# Mutations in a minibinder against a Halobacteriovorax polyketide cyclase

The binder covers a largely hydrophobic surface of a polyketide cyclase from Halobacteriovorax, formed by a helical stretch and its neighbouring strands and loops. The minibinder has 67 residues and meets this surface with its first helix, third helix and C-terminal tail.

Target sequence: MKLKHSITINSPLASVWSTTVDVNNWNKWTPTIETSSLNDESFSLGSSATIKQPDMAESIWTITQFEDKESFTWETSVPGLKMIASHRLVEVNPNETTNILILEVKGLLSFILWPILKGKIRNSLEKENEGLKSFCEQR

Starting binder sequence: SLEEELEEELAKFAEKLKEHIEAGGSLEALEKVVDDFVKKEDPSPELAELFKKEAIKAYFVYHQLFQ

Computed backbone of the complex, before any changes:
Amino acid sequence: MKLKHSITINSPLASVWSTTVDVNNWNKWTPTIETSSLNDESFSLGSSATIKQPDMAESIWTITQFEDKESFTWETSVPGLKMIASHRLVEVNPNETTNILILEVKGLLSFILWPILKGKIRNSLEKENEGLKSFCEQR
Amino acid sequence: SLEEELEEELAKFAEKLKEHIEAGGSLEALEKVVDDFVKKEDPSPELAELFKKEAIKAYFVYHQLFQ
């Protein structure tokens, strides 16, 4: 079960990327984050962050894929359900960047819970992308 | 196919669970929702038991994710 949202941002890729990997400050640009804290010294493969979202329990997301100035993937799980979030930047031109968000839900309960989760996930991806765009374009 | 028929029953079940949770339904009331679904769809005893067990698990997992 997976959802994708893309947005084009009038900002250079390096600028969008620096905002993206600054995980401790995500609450400054996205309403989908109350608090976010890196649990390791660097944002790289194998690192984790503690994430609190509105109306949700706190969760720990672990980086499973990282390509500097291109993309990263991280995941969290509870019994019966795994969530996999992917962030990828595509340069449109030197002053325009597309941010691609993908969220995948896997596990035995994902099929049963999907009708409940789908709308929440879609709304969250939209709000995160809109927040990133607004923040990067105001800088 | 039998897999497609199972998937269709699971999708119907998932919509009933969604309706119950979005209405603020209790765990106790969920048992009646499941019993009514099983009565209407008349699945095999094994599948009926699966729906009862998975409904309870899904209810708890939902409330662990959303507080």
């Amino acid at each position: 079960m997976k959802l994708k949202h893309s947005i084009t941002i009038n900002s250079p890729l390096a600028s969008v990327w620096s905002t993206t990997v600054d995980v401790n400050n995500w609450n400054k640009w996205t309403p989908t984050i109350e608090t976010s804290s890196l649990n390791d010294e660097s944002f790289s493969l194998g690192s984790s962050a503690t994430i609190k979202q509105p109306d949700m329990a706190e969760s720990i997301w672990t980086i499973t894929q990282f390509e500097d100035k291109e993309s990263f993937t991280w995941e969290t799980s509870v019994p019966g359900l795994k969530m996999i979030a992917s962030h990828r930047l595509v340069e449109v031109n030197p002053n325009e960047t597309t941010n691609i968000l993908i969220l995948e839900v896997k596990g035995l309960l994902s099929f049963i819970l999907w009708p409940i989760l789908k709308g929440k996930i879609r709304n969250s991806l939209e709000k995160e992308n809109e927040g990133l765009k607004s923040f990067c374009e105001q800088r | 196919s039998l897999e497609e028929e199972l998937e269709e029953e699971l999708a119907k079940f998932a919509e009933k669970l969604k309706e119950h949770i979005e209405a603020g339904g209790s765990l106790e009331a969920l048992e009646k929702v499941v019993d009514d679904f099983v009565k209407k769809e008349d699945p095999s005893p094994e599948l009926a038991e699966l729906f009862k067990k998975e409904a309870i698990k899904a209810y708890f997992v939902y409330h662990q994710l959303f507080q």

Initially, helix 1 lies against target Ile112, Pro115 and Ile116, while helix 3 covers target Val78, Leu109, Ile112, Leu113 and Ile116. The binder's C-terminal end forms backbone hydrogen bonds with target Asp55 and Ala57.

All structures and outcomes described here are computational predictions, untested by experiment. Each design is made from, and compared with, the best one so far, called the reference. Residues belong to the binder unless marked as the target's.

## Design 1

The Ala11Leu variant, set against the starting design, is predicted to be a stronger binder. Ala11, in helix 1, has no stable target contact, whereas leucine just reaches target Phe111. The longer side chain may cover a little more of the aromatic ring. This design becomes the reference.

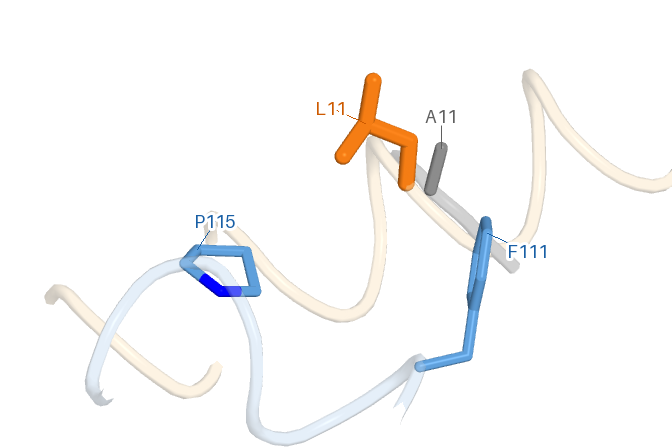
Ala11Leu near target Phe111 and Pro115, with the old side chain gray, the new one orange and target residues blue. In every panel, a dashed line is a polar contact in that particular model; a bond that most other predictions lack is treated as absent in the text.

## Design 2

Ile21Met with Leu65Ala severely hurts predicted binding, leaving no reliable placement on the target. In the reference, Ile21 in helix 1 meets target Ile116, and Leu65 in helix 3 rests on target Val78 while hydrogen-bonding to target Ala57. Alanine could keep that backbone bond but would offer less packing. Either mutation may be responsible.

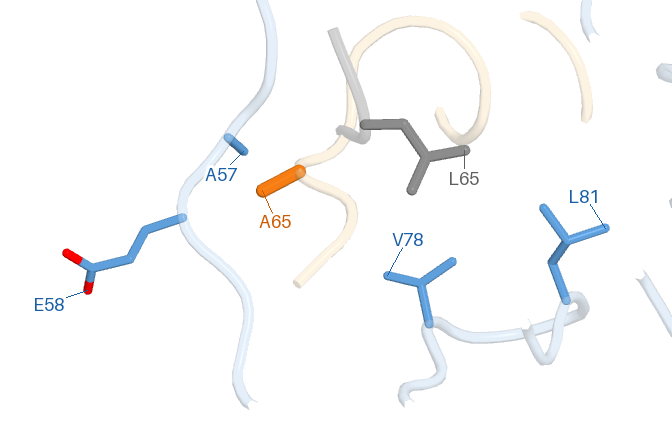
Leu65Ala overlaid on the reference pose, with target Ala57, Val78 and Leu81.

## Design 3

Leu17Met with Phe66His seems to hurt modelled binding greatly, and no dependable complex emerges. Leu17 in helix 1 only grazes target Ile112 and Leu113, while Phe66 in the tail nestles against target Met56, Leu117 and Lys120. The more polar histidine may suit that site poorly, although its effect is not isolated.

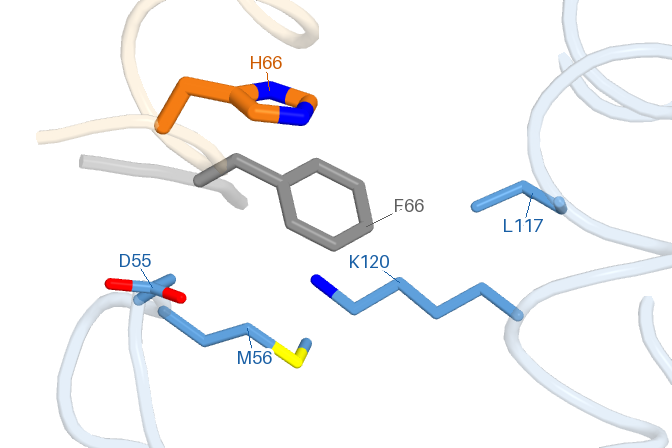
Phe66His with target Met56, Leu117 and Lys120.

## Design 4

Following Glu7Gln, predicted affinity decreases relative to the reference. Glu7 in helix 1 lies against target Phe111, which glutamine only brushes. The mutation removes a charge with little change in size, and the looser contact may account for the decline in this background.

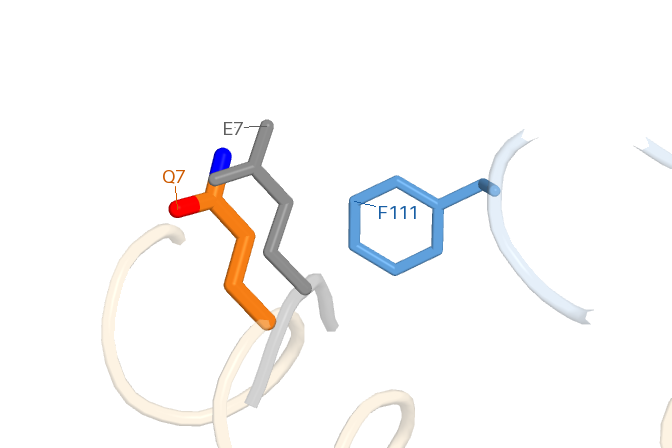
Glu7Gln beside target Phe111.

## Design 5

The Ala58Gly variant, modelled with the target, is seemingly a weaker binder. Ala58 sits against target Leu113, but glycine only skims that residue and target Leu109. Binder Val61 also loses its contact with target Leu113. Removing the methyl group probably leaves a gap and may make helix 3 more flexible.

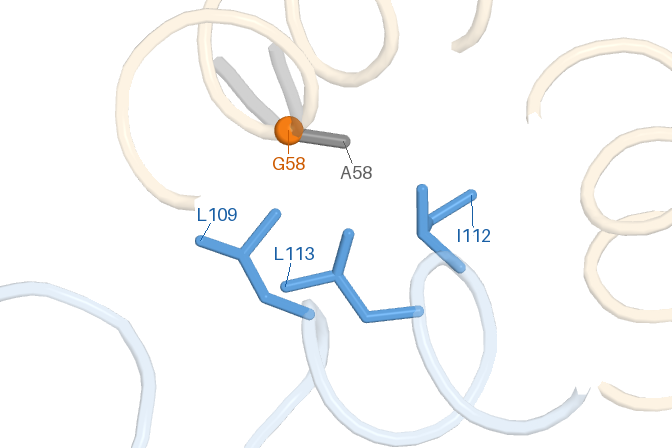
Ala58Gly with target Leu109, Ile112 and Leu113.

## Design 6

The Phe13Ser/Lys57Arg variant is predicted to bind more weakly than the reference. In helix 3, arginine keeps lysine's contact with target Leu109. In helix 1, serine loses phenylalanine's light touch on target Ile112, and Ala14 parts from target Ile112 and Pro115. Other contacts form, including Leu17 with target Ile112, suggesting that helix 1 settles differently.

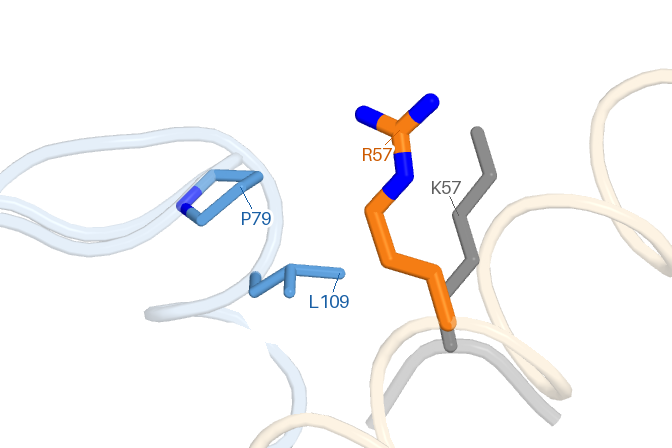
Lys57Arg with target Pro79 and Leu109.

## Design 7

Combining His20Leu and Glu54Ala sharply impairs computed binding and leaves the binder's position uncertain. His20 in helix 1 has no persistent target contact, while Glu54 in helix 3 lies against target Leu108 and Ile112. Alanine may forfeit that packing, but a contribution from His20Leu cannot be excluded.

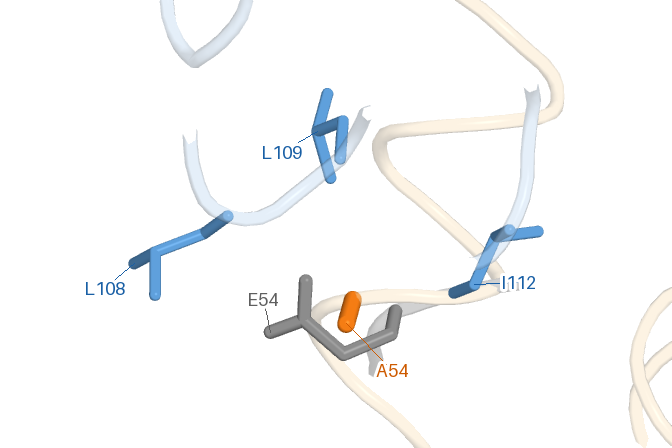
Glu54Ala with target Leu108, Leu109 and Ile112.

## Design 8

Ala58Met with Gln67Tyr appears very damaging to predicted binding, with no trustworthy bound arrangement. Methionine may be too large where Ala58 meets target Leu113. The terminal Gln67 contacts target Met56 and Ala57 and makes a backbone hydrogen bond to target Asp55, so a bulky ring there could also interfere.

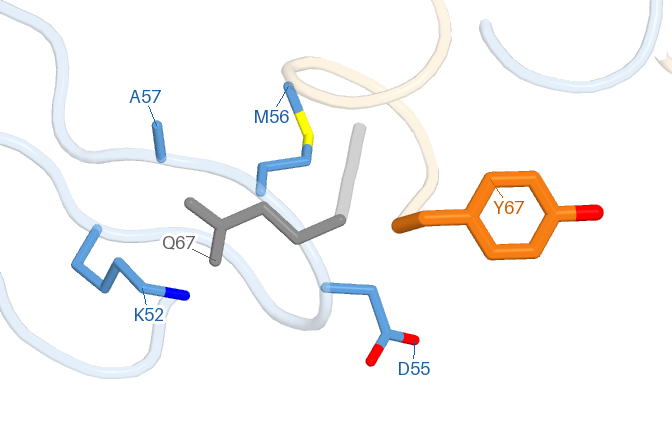
Gln67Tyr with target Asp55, Met56 and Ala57.

## Design 9

With Glu54Arg and Ala58Asn, expected affinity falls steeply, and the complex is poorly defined. The original residues lie a turn apart on helix 3, together covering target Leu108, Ile112 and Leu113. A long cationic side chain and a polar amide may both be hard to accommodate on this nonpolar patch.

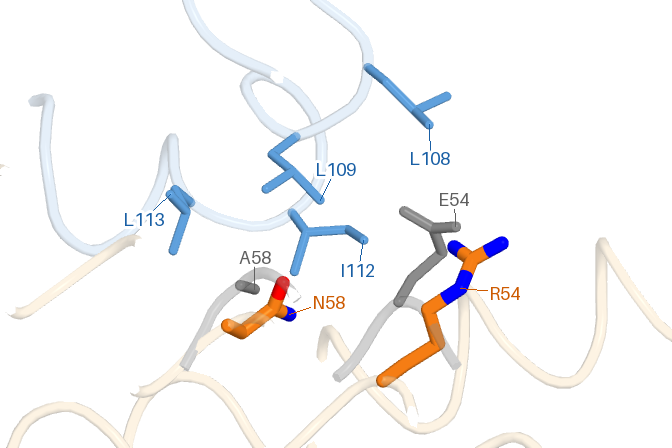
Glu54Arg and Ala58Asn with target Leu108, Leu109, Ile112 and Leu113.

## Design 10

The Val61Met variant is modelled as a much weaker binder, without a convincing docked position. Val61 in helix 3 fits among target Leu81, Leu109 and Leu113, where a strand meets the helical stretch. Methionine is also hydrophobic, so the loss probably reflects shape, with a long, flexible side chain replacing a compact, branched one.

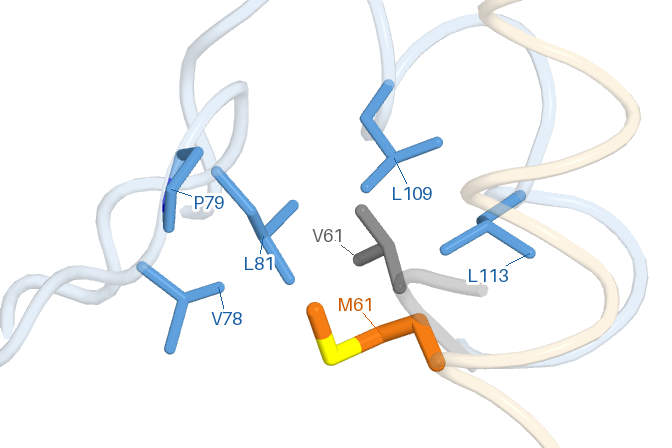
Val61Met with target Leu81, Leu109 and Leu113.

## Design 11

The Phe13Lys/Glu54Asp variant, set against the reference, is a far weaker predicted binder and cannot be placed reliably. Lysine puts a charge where Phe13 brushes target Ile112. Aspartate keeps the charge of Glu54 but offers less hydrocarbon to target Leu108 and Ile112. Either change could disrupt the packing.

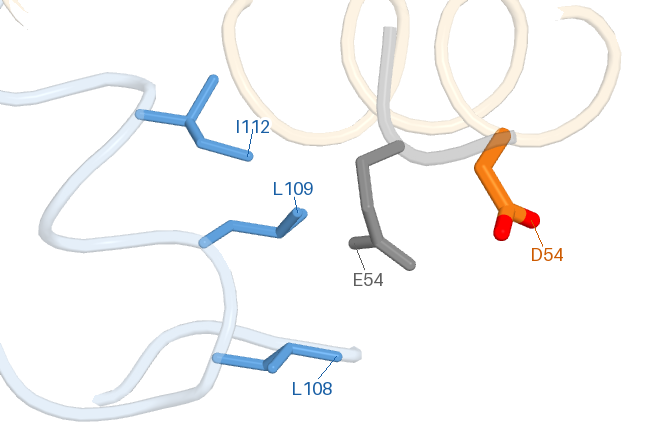
Glu54Asp overlaid on the reference pose, with target Leu108, Leu109 and Ile112.

## Design 12

Ala14Phe together with Leu65Gln greatly hurts computed binding, and the binding mode is unresolved. Ala14 in helix 1 tucks against target Ile112 and Pro115, where a phenyl ring may not fit. Glutamine also makes the side chain facing target Val78 polar. The two effects cannot be separated.

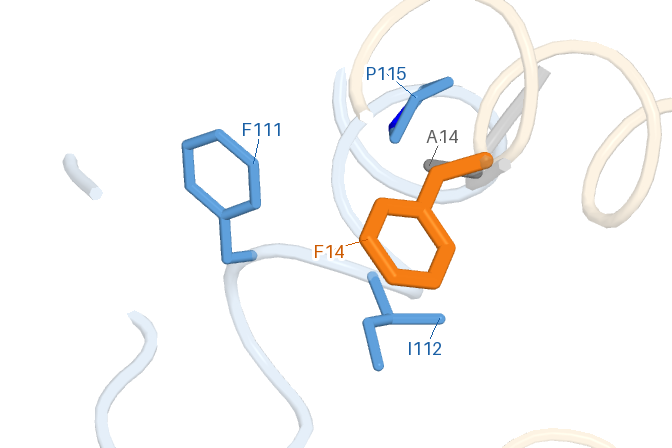
Ala14Phe overlaid on the reference pose, with target Phe111, Ile112 and Pro115.

## Design 13

Glu7Gln with Phe60Lys seems to help predicted binding greatly, and both mutations are carried forward. Gln7 keeps the contact with target Phe111 and adds target Leu108. Leu10 shifts from target Phe111 to Leu108, Leu17 and Ala58 engage target Ile112 as Glu54 leaves it, and Val61 releases target Leu113.

Only Phe60Lys distinguishes this design from design 4, so it is beneficial alongside Gln7. Position 60, in helix 3, makes no lasting target contact with either side chain, which suggests an indirect effect, perhaps on how the helices sit.

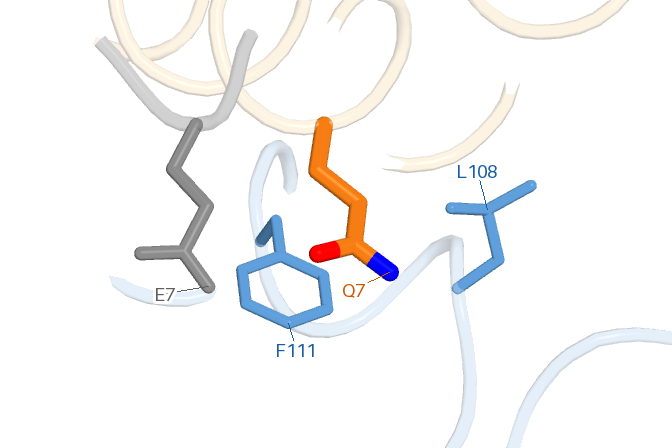
Glu7Gln with target Leu108 and Phe111, the earlier binder overlaid on the new pose.

## Design 14

After Glu9Phe and Glu54Gln, predicted affinity drops far below that of the new reference, with no well-defined complex. Glu9 in helix 1 has no regular target contact, while Glu54 rests on target Leu108. Glutamine is similar in size to glutamate, so the contacts do not readily explain the loss.

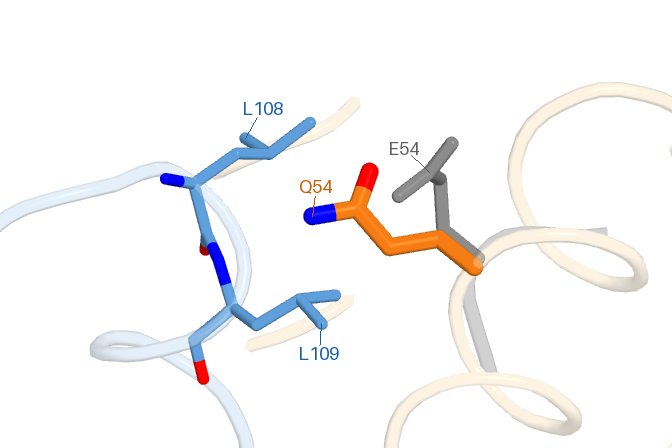
Glu54Gln overlaid on the reference pose, with target Leu108 and Leu109.

## Design 15

The Tyr62Phe variant, modelled in the complex, is seemingly a far weaker binder. The ring, in helix 3, still meets target Ile116 and adds target Lys120. However, Gln7 loses target Leu108, and Leu10 trades target Leu108 and Ile112 for Phe111. The hydroxyl may help orient the binder, although the local contacts do not show how.

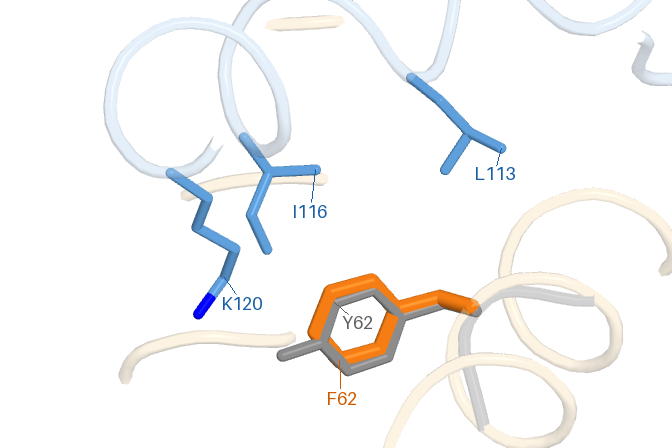
Tyr62Phe with target Leu113, Ile116 and Lys120.

## Design 16

The Leu11Ala/Glu54Ala variant is expected to bind more weakly than the reference. Position 11 retains only a faint contact with target Phe111, and position 54 exchanges packing against target Leu108 for glancing contacts with target Leu109 and Ile112. Gln7 and Leu10 also leave target Leu108, so poorer coverage of that residue may contribute.

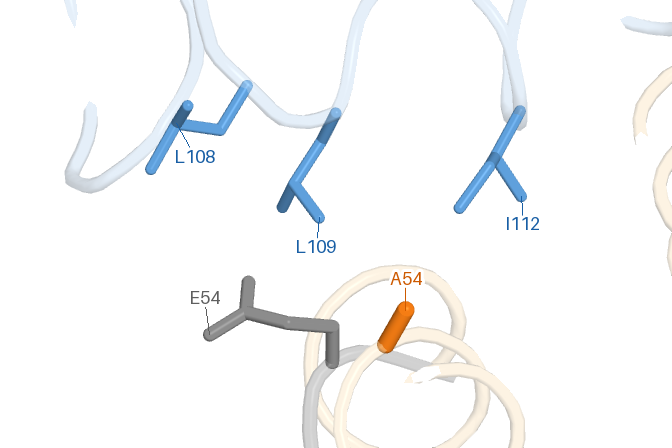
Glu54Ala with target Leu108, Leu109 and Ile112.

## Design 17

Pairing Leu11Ile with Lys18Met badly hurts predicted binding, and no credible placement remains. In helix 1 of the reference, Leu11 meets target Phe111, and Lys18 lies along target Pro115 and Ile116. Isoleucine favors helices less than leucine does, and methionine lacks lysine's charge, but neither explanation is tested alone.

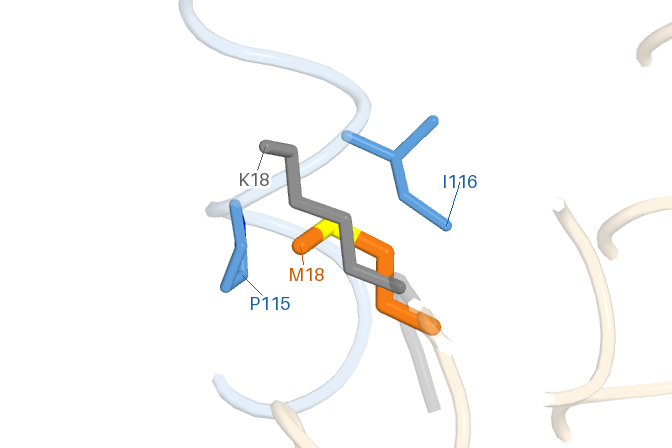
Lys18Met with target Pro115 and Ile116.

## Design 18

Gln7Glu with Lys57Ala seems to hurt modelled binding. Alanine still reaches target Leu109, but the restored glutamate loses target Leu108 and only grazes target Phe111. Leu10 moves from target Leu108 and Ile112 to Phe111, and Leu17 leaves target Ile112. These changes may outweigh the contacts Val61 gains with target Leu81 and Leu113.

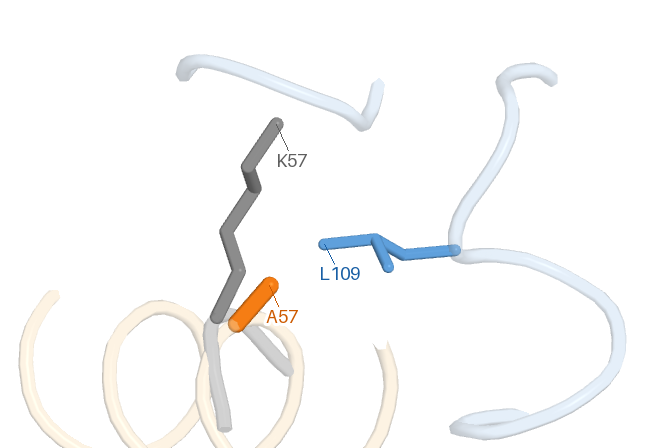
Lys57Ala beside target Leu109.

## Design 19

Following Glu9Phe and Leu11Ala, predicted affinity increases, and both mutations are kept. Position 9 remains without a consistent target contact, and alanine loosens the contact with target Phe111. Elsewhere, Tyr62 gains target Lys120 while Gln7 loses target Leu108. These contacts do not clearly explain the gain, and neither mutation can be credited alone.

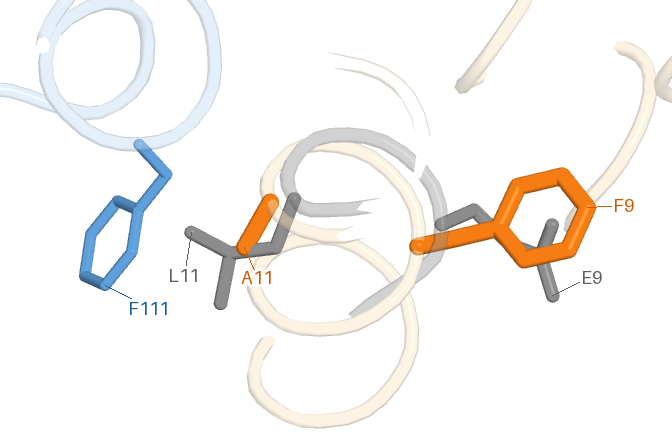
Glu9Phe and Leu11Ala with target Phe111.

## What the target favors

Design 19 is the best overall, with predicted binding far better than at the start. It carries Glu7Gln, Glu9Phe and Phe60Lys, and position 11 has returned to alanine.

Final binder sequence: SLEEELQEFLAKFAEKLKEHIEAGGSLEALEKVVDDFVKKEDPSPELAELFKKEAIKAYKVYHQLFQ

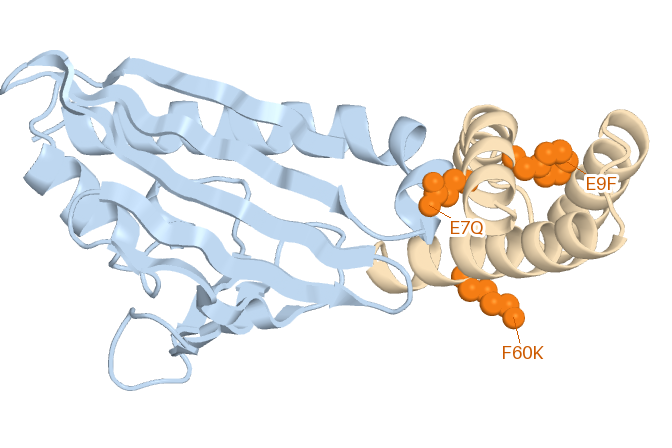
The final complex, with the target pale blue, the binder pale orange and the Glu7Gln, Glu9Phe and Phe60Lys side chains as orange spheres.

The predictions favor closely fitted nonpolar packing along the target's helical stretch. In helix 1, Leu6, Leu10, Phe13, Ala14 and Leu17 together cover target Leu108 and Ile112, while Lys18 and Ile21 meet target Ile116. In helix 3, single mutations support alanine over glycine at 58, compact valine over methionine at 61, and tyrosine over phenylalanine at 62. At the C-terminal end, hydrophobic Leu65 and Phe66 cover target Val78, Met56 and Leu117, and the backbones of residues 65 and 67 hydrogen-bond to the adjacent target loop.

Paired mutations argue, less directly, for keeping glutamate at 54 and avoiding bulk at 14 and 58 or polar side chains at 13, 65 and 66. At the edge of the interface, the predicted preferences depend on context: Gln7 is favored when accompanied by Lys60, and Leu11 helps initially but is dispensable alongside Phe9.